# Minibinder mutations against a Trametes ABM domain protein

The target was an ABM domain-containing protein from the fungus Trametes, and the sequence used may cover just one domain of it. The site spanned helices, strands and neighbouring loops.

Target sequence: MSLPTIEVVWKQATEAFRADPKNREHVKSAFDILSAQKGQLQKYFGVQHEDRATAYAIIAWAELDDHYKLMNDAETYPRLGEATKSFFEPSSPSNMVHVRPTAEPFKAFEAPVTEIAWFTLKEGHSKSDLEQQVDALTKTILAGGPANGVVSGAWGPTVEKDSVIGLFLGWTSVEAHWNAVKDKTIGDMIAKIQTIASVEVIHIPLTKW

Starting 76-residue binder: SITAKELLELLMETAMILAREGTAEGWRFFMAARRLRREVAASGDGSMTADEAWARFRELYDDADDDDADDDDLVI

Here is the predicted structure of the unmutated complex.
Amino acid sequence: MSLPTIEVVWKQATEAFRADPKNREHVKSAFDILSAQKGQLQKYFGVQHEDRATAYAIIAWAELDDHYKLMNDAETYPRLGEATKSFFEPSSPSNMVHVRPTAEPFKAFEAPVTEIAWFTLKEGHSKSDLEQQVDALTKTILAGGPANGVVSGAWGPTVEKDSVIGLFLGWTSVEAHWNAVKDKTIGDMIAKIQTIASVEVIHIPLTKW
Amino acid sequence: SITAKELLELLMETAMILAREGTAEGWRFFMAARRLRREVAASGDGSMTADEAWARFRELYDDADDDDADDDDLVI
């Protein structure tokens, strides 16, 4: 039983999609193409909570090279690109990252809200130290369980940048996340991580395809 | 001697092998090969030689840290 590779792709949302972000019709053409690809497992879509403007797609692949084969398909990939114009603004910059989580991430994506945290290692620090601290933080947050509004979590390295680690956490609400980090132990762990890495956090209410 | 298209096929096969390792070097290799494919296709009359394609691949690979590269065909 192998863990998935998680593609996280984000781009400015079209006006129609950001106005109606749970409607499957916006993503149907693109997601139908993805569903036909070898190794495609699960897909999720939504608009970032904080800005209500950035569209996210989260695509689970059995293996990284399954996604590379699609990206190298000179017939299918342009059709996929055209199909994304119903939810991704064509003129805006594309962003793509692959995460290899060390635990199954699906329940985090299926929570009412998904947090994505990007940890970027500062120069002169150990990636192994960052991984240990992110793992400890994740386990401590999850130990609070439903009482703290946390559903599930998984973290892993990114493929594209050795210095970057992603964490996926599922919450019952954005408020639940911010209340949980008021705990002294969790807050102290976050502060310690910030001495060796910068942290960016976003939240997305995802719809499962 | 091989053609530019044959070289591109070899580079892309190599990229697929490297993808299984999931490393930043493999991603960089794959993206450089994809960008070269676009340039070979755009050369029109197919005049690019394999030596020119190899030199261009090395440039694309060495420049991959330029995150400002706008690859508009990279969508999902």
């Amino acid at each position: 039983m192998s863990l998935p590779t998680i593609e996280v792709v984000w781009k400015q949302a079209t006006e129609a999609f950001r106005a109606d972000p749970k409607n499957r019709e916006h993503v149907k053409s693109a997601f139908d193409i993805l569903s036909a690809q070898k190794g495609q497992l699960q897909k999720y879509f939504g608009v970032q909570h904080e800005d209500r403007a950035t569209a996210y797609a989260i695509i689970a692949w059995a293996e990284l090279d399954d996604h590379y084969k699609l990206m190298n398909d000179a017939e299918t990939y342009p059709r996929l690109g055209e199909a994304t114009k119903s939810f991704f603004e064509p003129s805006s910059p594309s962003n793509m990252v692959h995460v290899r989580p060390t635990a199954e991430p699906f329940k985090a994506f299926e929570a009412p809200v998904t947090e994505i945290a990007w940890f970027t290692l500062k120069e002169g620090h150990s990636k192994s130290d960052l991984e240990q601290q992110v793992d400890a933080l994740t386990k401590t947050i999850l130990a609070g369980g439903p009482a703290n509004g946390v559903v599930s979590g998984a973290w892993g390295p990114t493929v594209e940048k050795d210095s970057v680690i992603g964490l996926f956490l599922g919450w019952t609400s954005v408020e639940a996340h911010w209340n949980a980090v008021k705990d002294k132990t969790i807050g102290d762990m976050i502060a310690k991580i910030q001495t060796i890495a910068s942290v960016e956090v976003i939240h997305i209410p995802l719809t499962k395809w | 001697s091989i053609t530019a298209k044959e070289l591109l096929e070899l580079l892309m096969e190599t990229a697929m092998i490297l993808a299984r390792e999931g490393t930043a070097e493999g991603w960089r290799f794959f993206m450089a090969a994809r960008r070269l494919r676009r340039e070979v296709a755009a050369s029109g009359d197919g005049s690019m030689t394999a030596d020119e394609a190899w030199a261009r691949f090395r440039e694309l690979y060495d420049d991959a840290d330029d995150d400002d590269a706008d690859d508009d065909d990279l969508v999902i």

The binder met the site with its first two helices and its C-terminal tail. Each mutant was made from the running best and compared with it. All structures and binding effects were predicted by computer, and none was measured.

## M12->F and F30->L

With M12->F and F30->L, the running best was predicted to be roughly matched as a binder. In helix 1, F12 rested against target N72 as methionine had, and in helix 2, L30 kept the phenylalanine's contacts with target Y68 and M71. Both swaps preserved hydrophobic character, which probably explains the tolerance. Neither was kept.

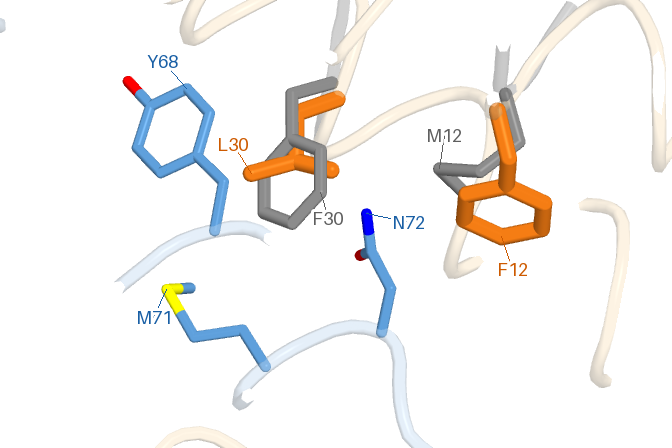
F30->L and M12->F beside target Y68, M71 and N72, with old side chains gray, new ones orange and target residues blue. In every panel, a dashed line is a polar contact in that particular model; the description keeps to bonds found in a majority of the models.

## M16->S

In the presence of M16->S, predicted binding was enhanced. This helix 1 methionine had lain against target D65, Y68 and K69, whereas serine hydrogen-bonded to D65 and K69. A small hydroxyl seemed to suit those charged neighbours better than a long nonpolar chain, even though binder R20 lost its salt bridge to D65. The mutant became the running best.

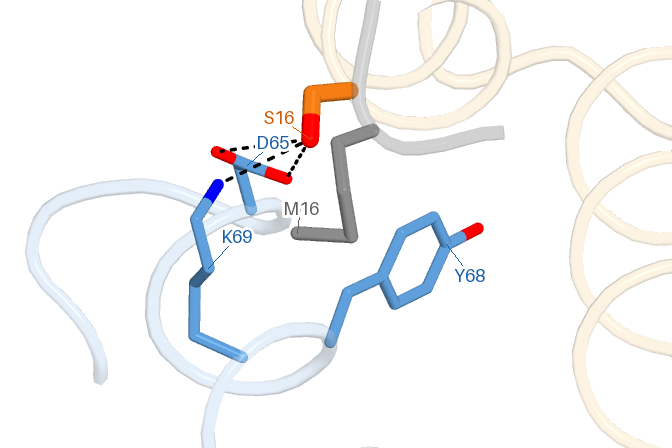
M16->S beside target D65, Y68 and K69.

## G22->E

The G22->E mutant was predicted to lose affinity. Glycine, in the loop between helices 1 and 2, had only grazed target L64, R100 and V159. Glutamate reached L64, hydrogen-bonded to target T5 and formed a salt bridge with R100. However, binder R20 and E21 lost their backbone hydrogen bonds to R100, and A19 left L64. The new bonds apparently did not repay that disturbance, so glycine stayed.

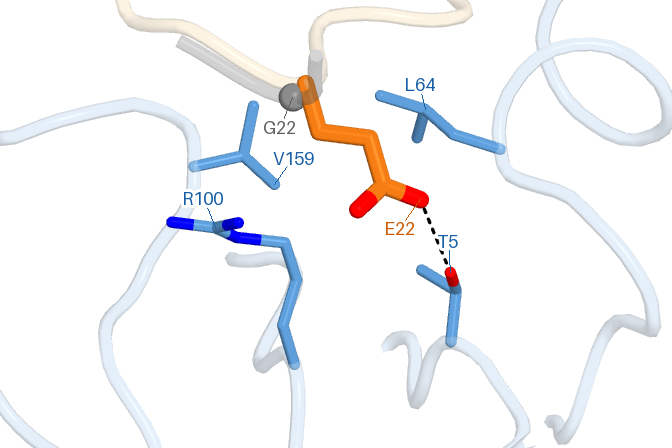
G22->E beside target T5, L64, R100 and V159.

## F30->V and V75->L

The F30->V and V75->L mutant was a drop, with far worse predicted binding. Binder F30 had covered target Y68, M71 and N72, while V75 in the tail had touched target Y77, L80 and G81. The mutant could not be placed reliably on the target. Valine may have been too short for position 30, but the two mutations could not be judged separately.

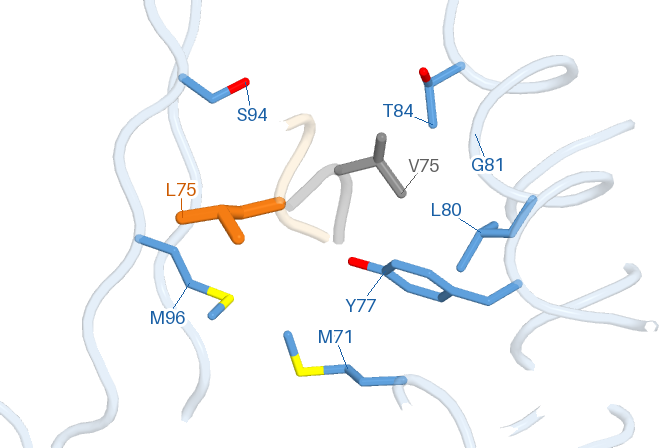
V75->L with target residues including Y77, L80 and G81.

## R20->K and I76->E

When R20->K and I76->E were put into the binder, predicted affinity fell. K20 preserved the backbone hydrogen bond to target R100. The terminal isoleucine had sat among target V9, L34, T84, F87 and F88. Glutamate kept the backbone bonds to target H67 and Y77, but lost L34 and F87 and met I59 and L80. A charge in this largely hydrophobic pocket was the likelier cost, although neither mutation was tested alone. Both were discarded.

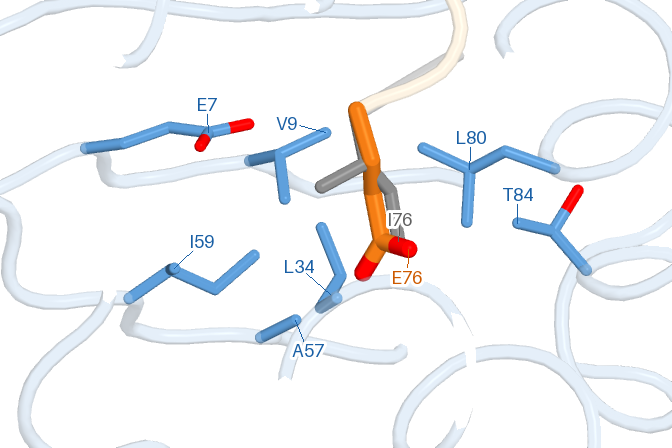
I76->E among target residues including V9, L34, I59, L80 and T84.

## M12->A and E21->D

With M12->A and E21->D, the running best was outperformed in the predictions. In helix 1, alanine gave up the methionine's contact with target N72, and D21 made the same backbone hydrogen bond to target R100 as glutamate had. Binder R37 also lost a bond to the N72 backbone. The contacts did not explain the gain, and neither mutation could be credited alone. Both were carried forward.

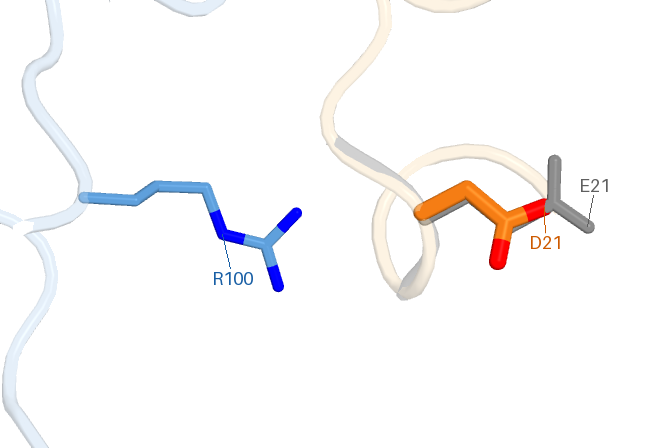
E21->D beside target R100.

## A19->W and D67->W

In the presence of A19->W and D67->W, predicted binding was greatly diminished. Binder A19 had fitted against target L64, D65 and Y68, and D67 in the tail had formed a salt bridge with target K161. No dependable bound arrangement emerged. Tryptophan may have overcrowded the alanine's place in helix 1, though the second mutation could have contributed. The pair was dropped.

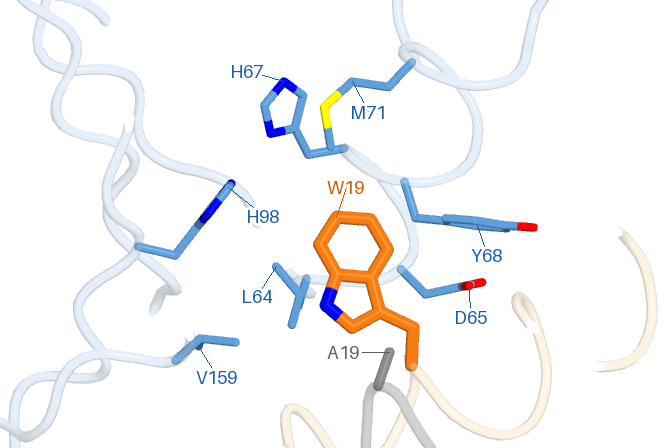
A19->W with target residues including L64, D65 and Y68.

## V75->N

The V75->N mutant was predicted to keep about the affinity of the running best. Like valine, asparagine touched target Y77 and G81 and bonded to Y77 through its backbone. It added contact with target L80 and a hydrogen bond to the Y77 backbone. This tail position evidently did not require a hydrophobic side chain, but valine was retained.

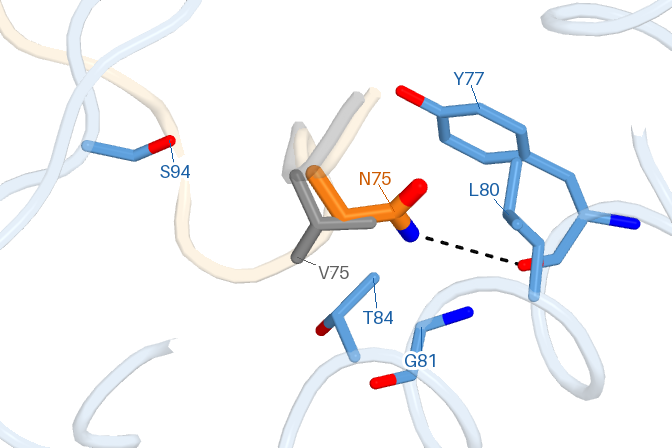
V75->N near target Y77, L80 and G81.

## S16->N

The S16->N mutant was a drop, predicted to bind worse. Serine's hydrogen bonds to target D65 and K69 gave way to a simple contact with K69. Polarity alone was apparently insufficient, and the short hydroxyl probably had the geometry to reach both partners.

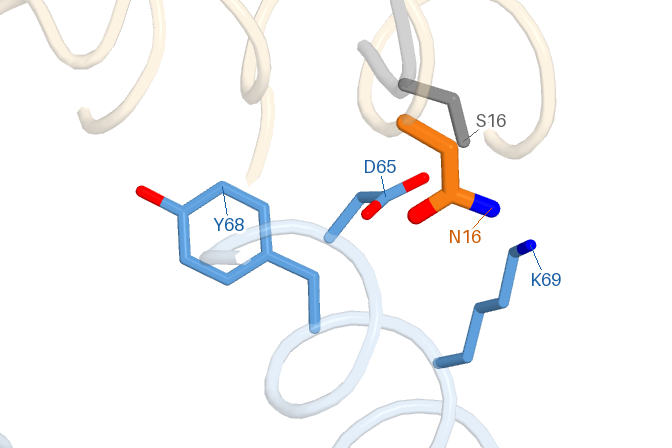
S16->N beside target D65, Y68 and K69.

## A24->G

When A24->G was put into the binder, predicted affinity held about level. This helix 2 residue hydrogen-bonded to target V159 backbone to backbone, and glycine did the same. The methyl group seemed to add little, and the running best was unchanged.

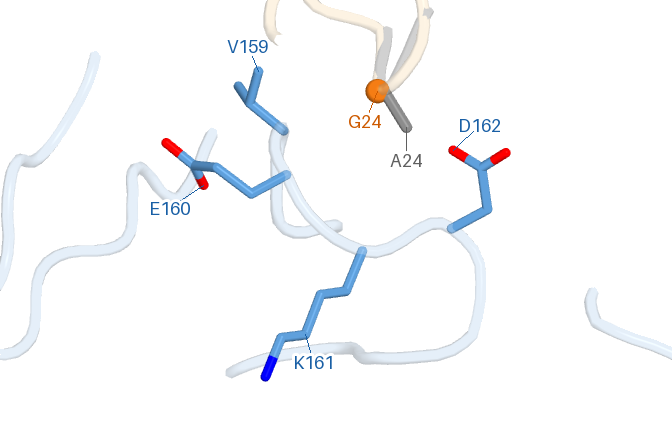
A24->G beside target V159, E160, K161 and D162.

## A24->Y and I76->N

With A24->Y and I76->N, the running best remained by far the better predicted binder. Y24 kept the backbone bond to target V159. N76 kept the backbone bonds to target H67 and Y77 and still touched L80, but lost the isoleucine's contacts with target V9, L34 and T84. Binder S16 also lost its bond to target K69. Poor filling of the hydrophobic pocket was a plausible cause, though a cost from tyrosine could not be excluded.

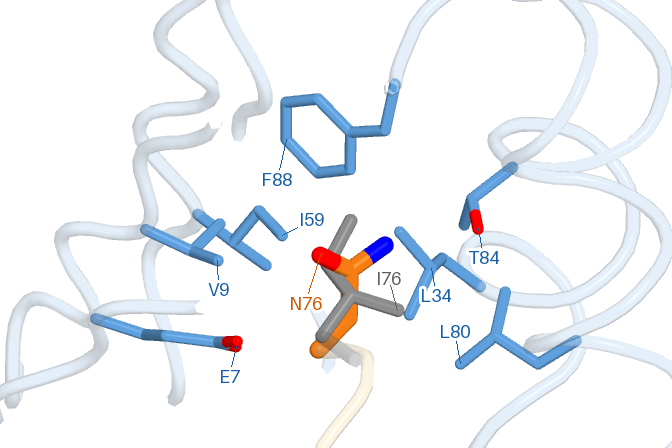
I76->N among target residues including V9, L34, L80 and T84.

## F30->T and I76->E

In the presence of F30->T and I76->E, predicted binding was sharply reduced, and the model found no trustworthy placement. Binder F30 had lain against target Y68, M71 and N72, and I76 against target V9, L34, L80 and T84. Making both positions polar probably weakened two hydrophobic anchors at once. Neither mutation was kept.

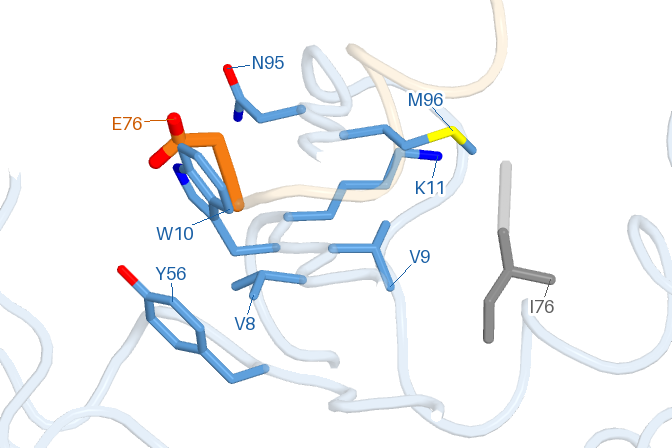
I76->E, with the mutant laid onto the earlier design's pose, near target residues including V9, K11, N95 and M96.

## R34->W

The R34->W mutant was predicted to retain roughly the same affinity. Like the helix 2 arginine, tryptophan leaned on target M71 and hydrogen-bonded to its backbone, suggesting that the positive charge was dispensable. It also reached target Y77, but binder F30 lost target N72 and I76 lost target V9. Arginine stayed.

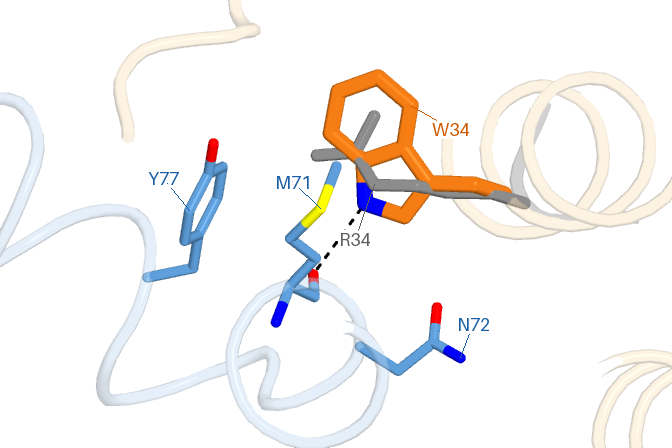
R34->W beside target M71, N72 and Y77.

## D67->E

The D67->E mutant brought no clear gain or loss in predicted binding. The tail aspartate's salt bridge to target K161 disappeared, and glutamate found no lasting partner. That bridge therefore seemed to contribute little. The mutation was not adopted.

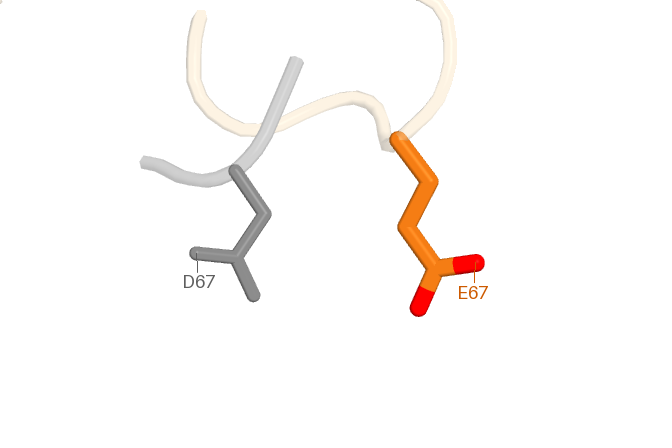
D67->E, with the old binder laid onto the new pose and no target residue close enough to be drawn.

## G22->F and D70->L

When G22->F and D70->L were put into the binder, predicted affinity rose. Where the loop glycine had only brushed the surface, phenylalanine nestled among target T5, L64, H98, V99, R100, P157, T158 and V159. In the tail, aspartate had made no consistent contact, whereas leucine settled against target S94, N95 and M96.

Binder A24 also gained contacts with target K161 and D162, while D21 lost its backbone bond to target R100. Burying more nonpolar surface probably drove the gain, and would explain why position 22 accommodated a ring here although glutamate had fared worse. The share of each mutation was unknown, and both entered the running best.

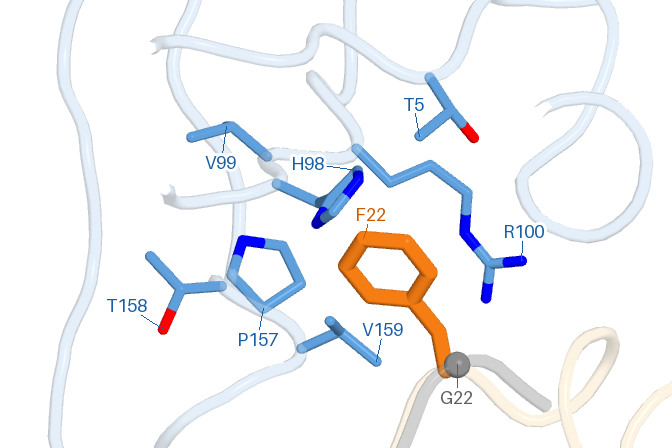
G22->F among target T5, H98, V99, R100, P157, T158 and V159.

## F30->K and L70->H

With F30->K and L70->H, the running best was expected to stay far ahead as a binder. K30 still touched target Y68 and formed a salt bridge with target D65, but lost the phenylalanine's contact with M71. Binder S16 lost both its hydrogen bonds, perhaps because lysine competed for D65. H70 kept none of the leucine's contacts with target S94, N95 and M96. Either mutation could have caused the decline, and both were rejected.

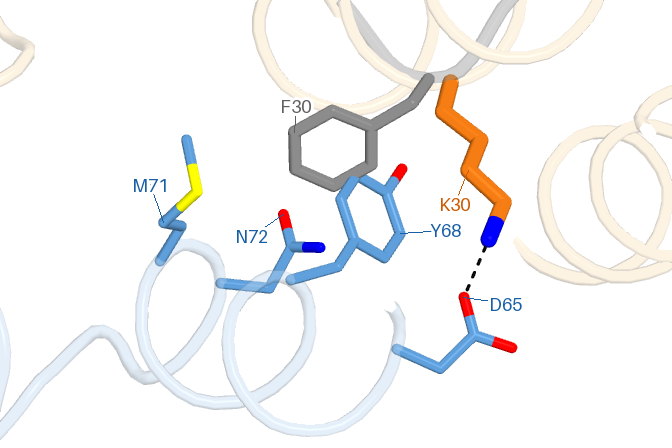
F30->K beside target D65, Y68, M71 and N72.

## The overall best design

The best design carried M12->A, M16->S, E21->D, G22->F and D70->L. It was predicted to bind far better than the starting binder, with a confidently modelled interface.

Final sequence: SITAKELLELLAETASILARDFTAEGWRFFMAARRLRREVAASGDGSMTADEAWARFRELYDDADDDDALDDDLVI

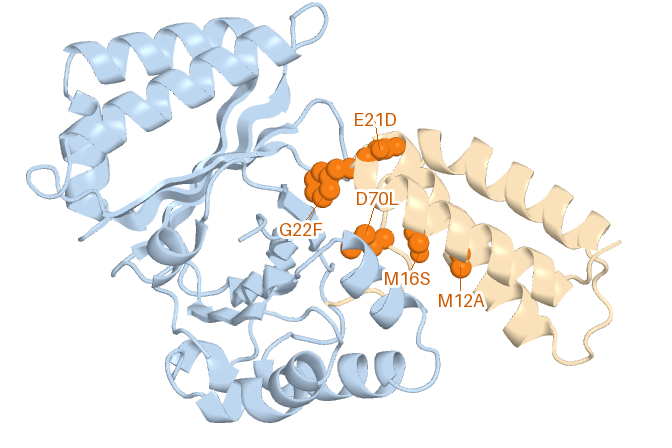
The final complex, with the target pale blue, the binder pale orange and side chains that differ from the start as orange spheres.

## What the target wants from a binder

The predictions favored hydrophobic side chains at several separate patches. Binder F22 filled the space by target L64, H98 and V159, and L70 covered target S94 to M96. F30 lay on target Y68 and M71, where leucine also seemed acceptable, and I76 occupied the pocket of target V9, L34, L80 and T84. Binder W27 contacted target Y68, H98, V159 and E160, but was never mutated.

At position 16, the predictions favored serine over methionine or asparagine for bonding to target D65 and K69. Backbone hydrogen bonds from binder positions 20, 24, 75 and 76 supported the interface, while positions 24, 34, 67 and 75 each tolerated a single substitution.

The predictions argued against glutamate at 22 and, less firmly because these came in paired mutations, against tryptophan at 19, valine, threonine or lysine at 30, histidine at 70, and polar or charged residues at 76. A new salt bridge did not by itself improve predicted binding: the mutants that made one at 22 or 30 also lost existing hydrogen bonds and fared worse.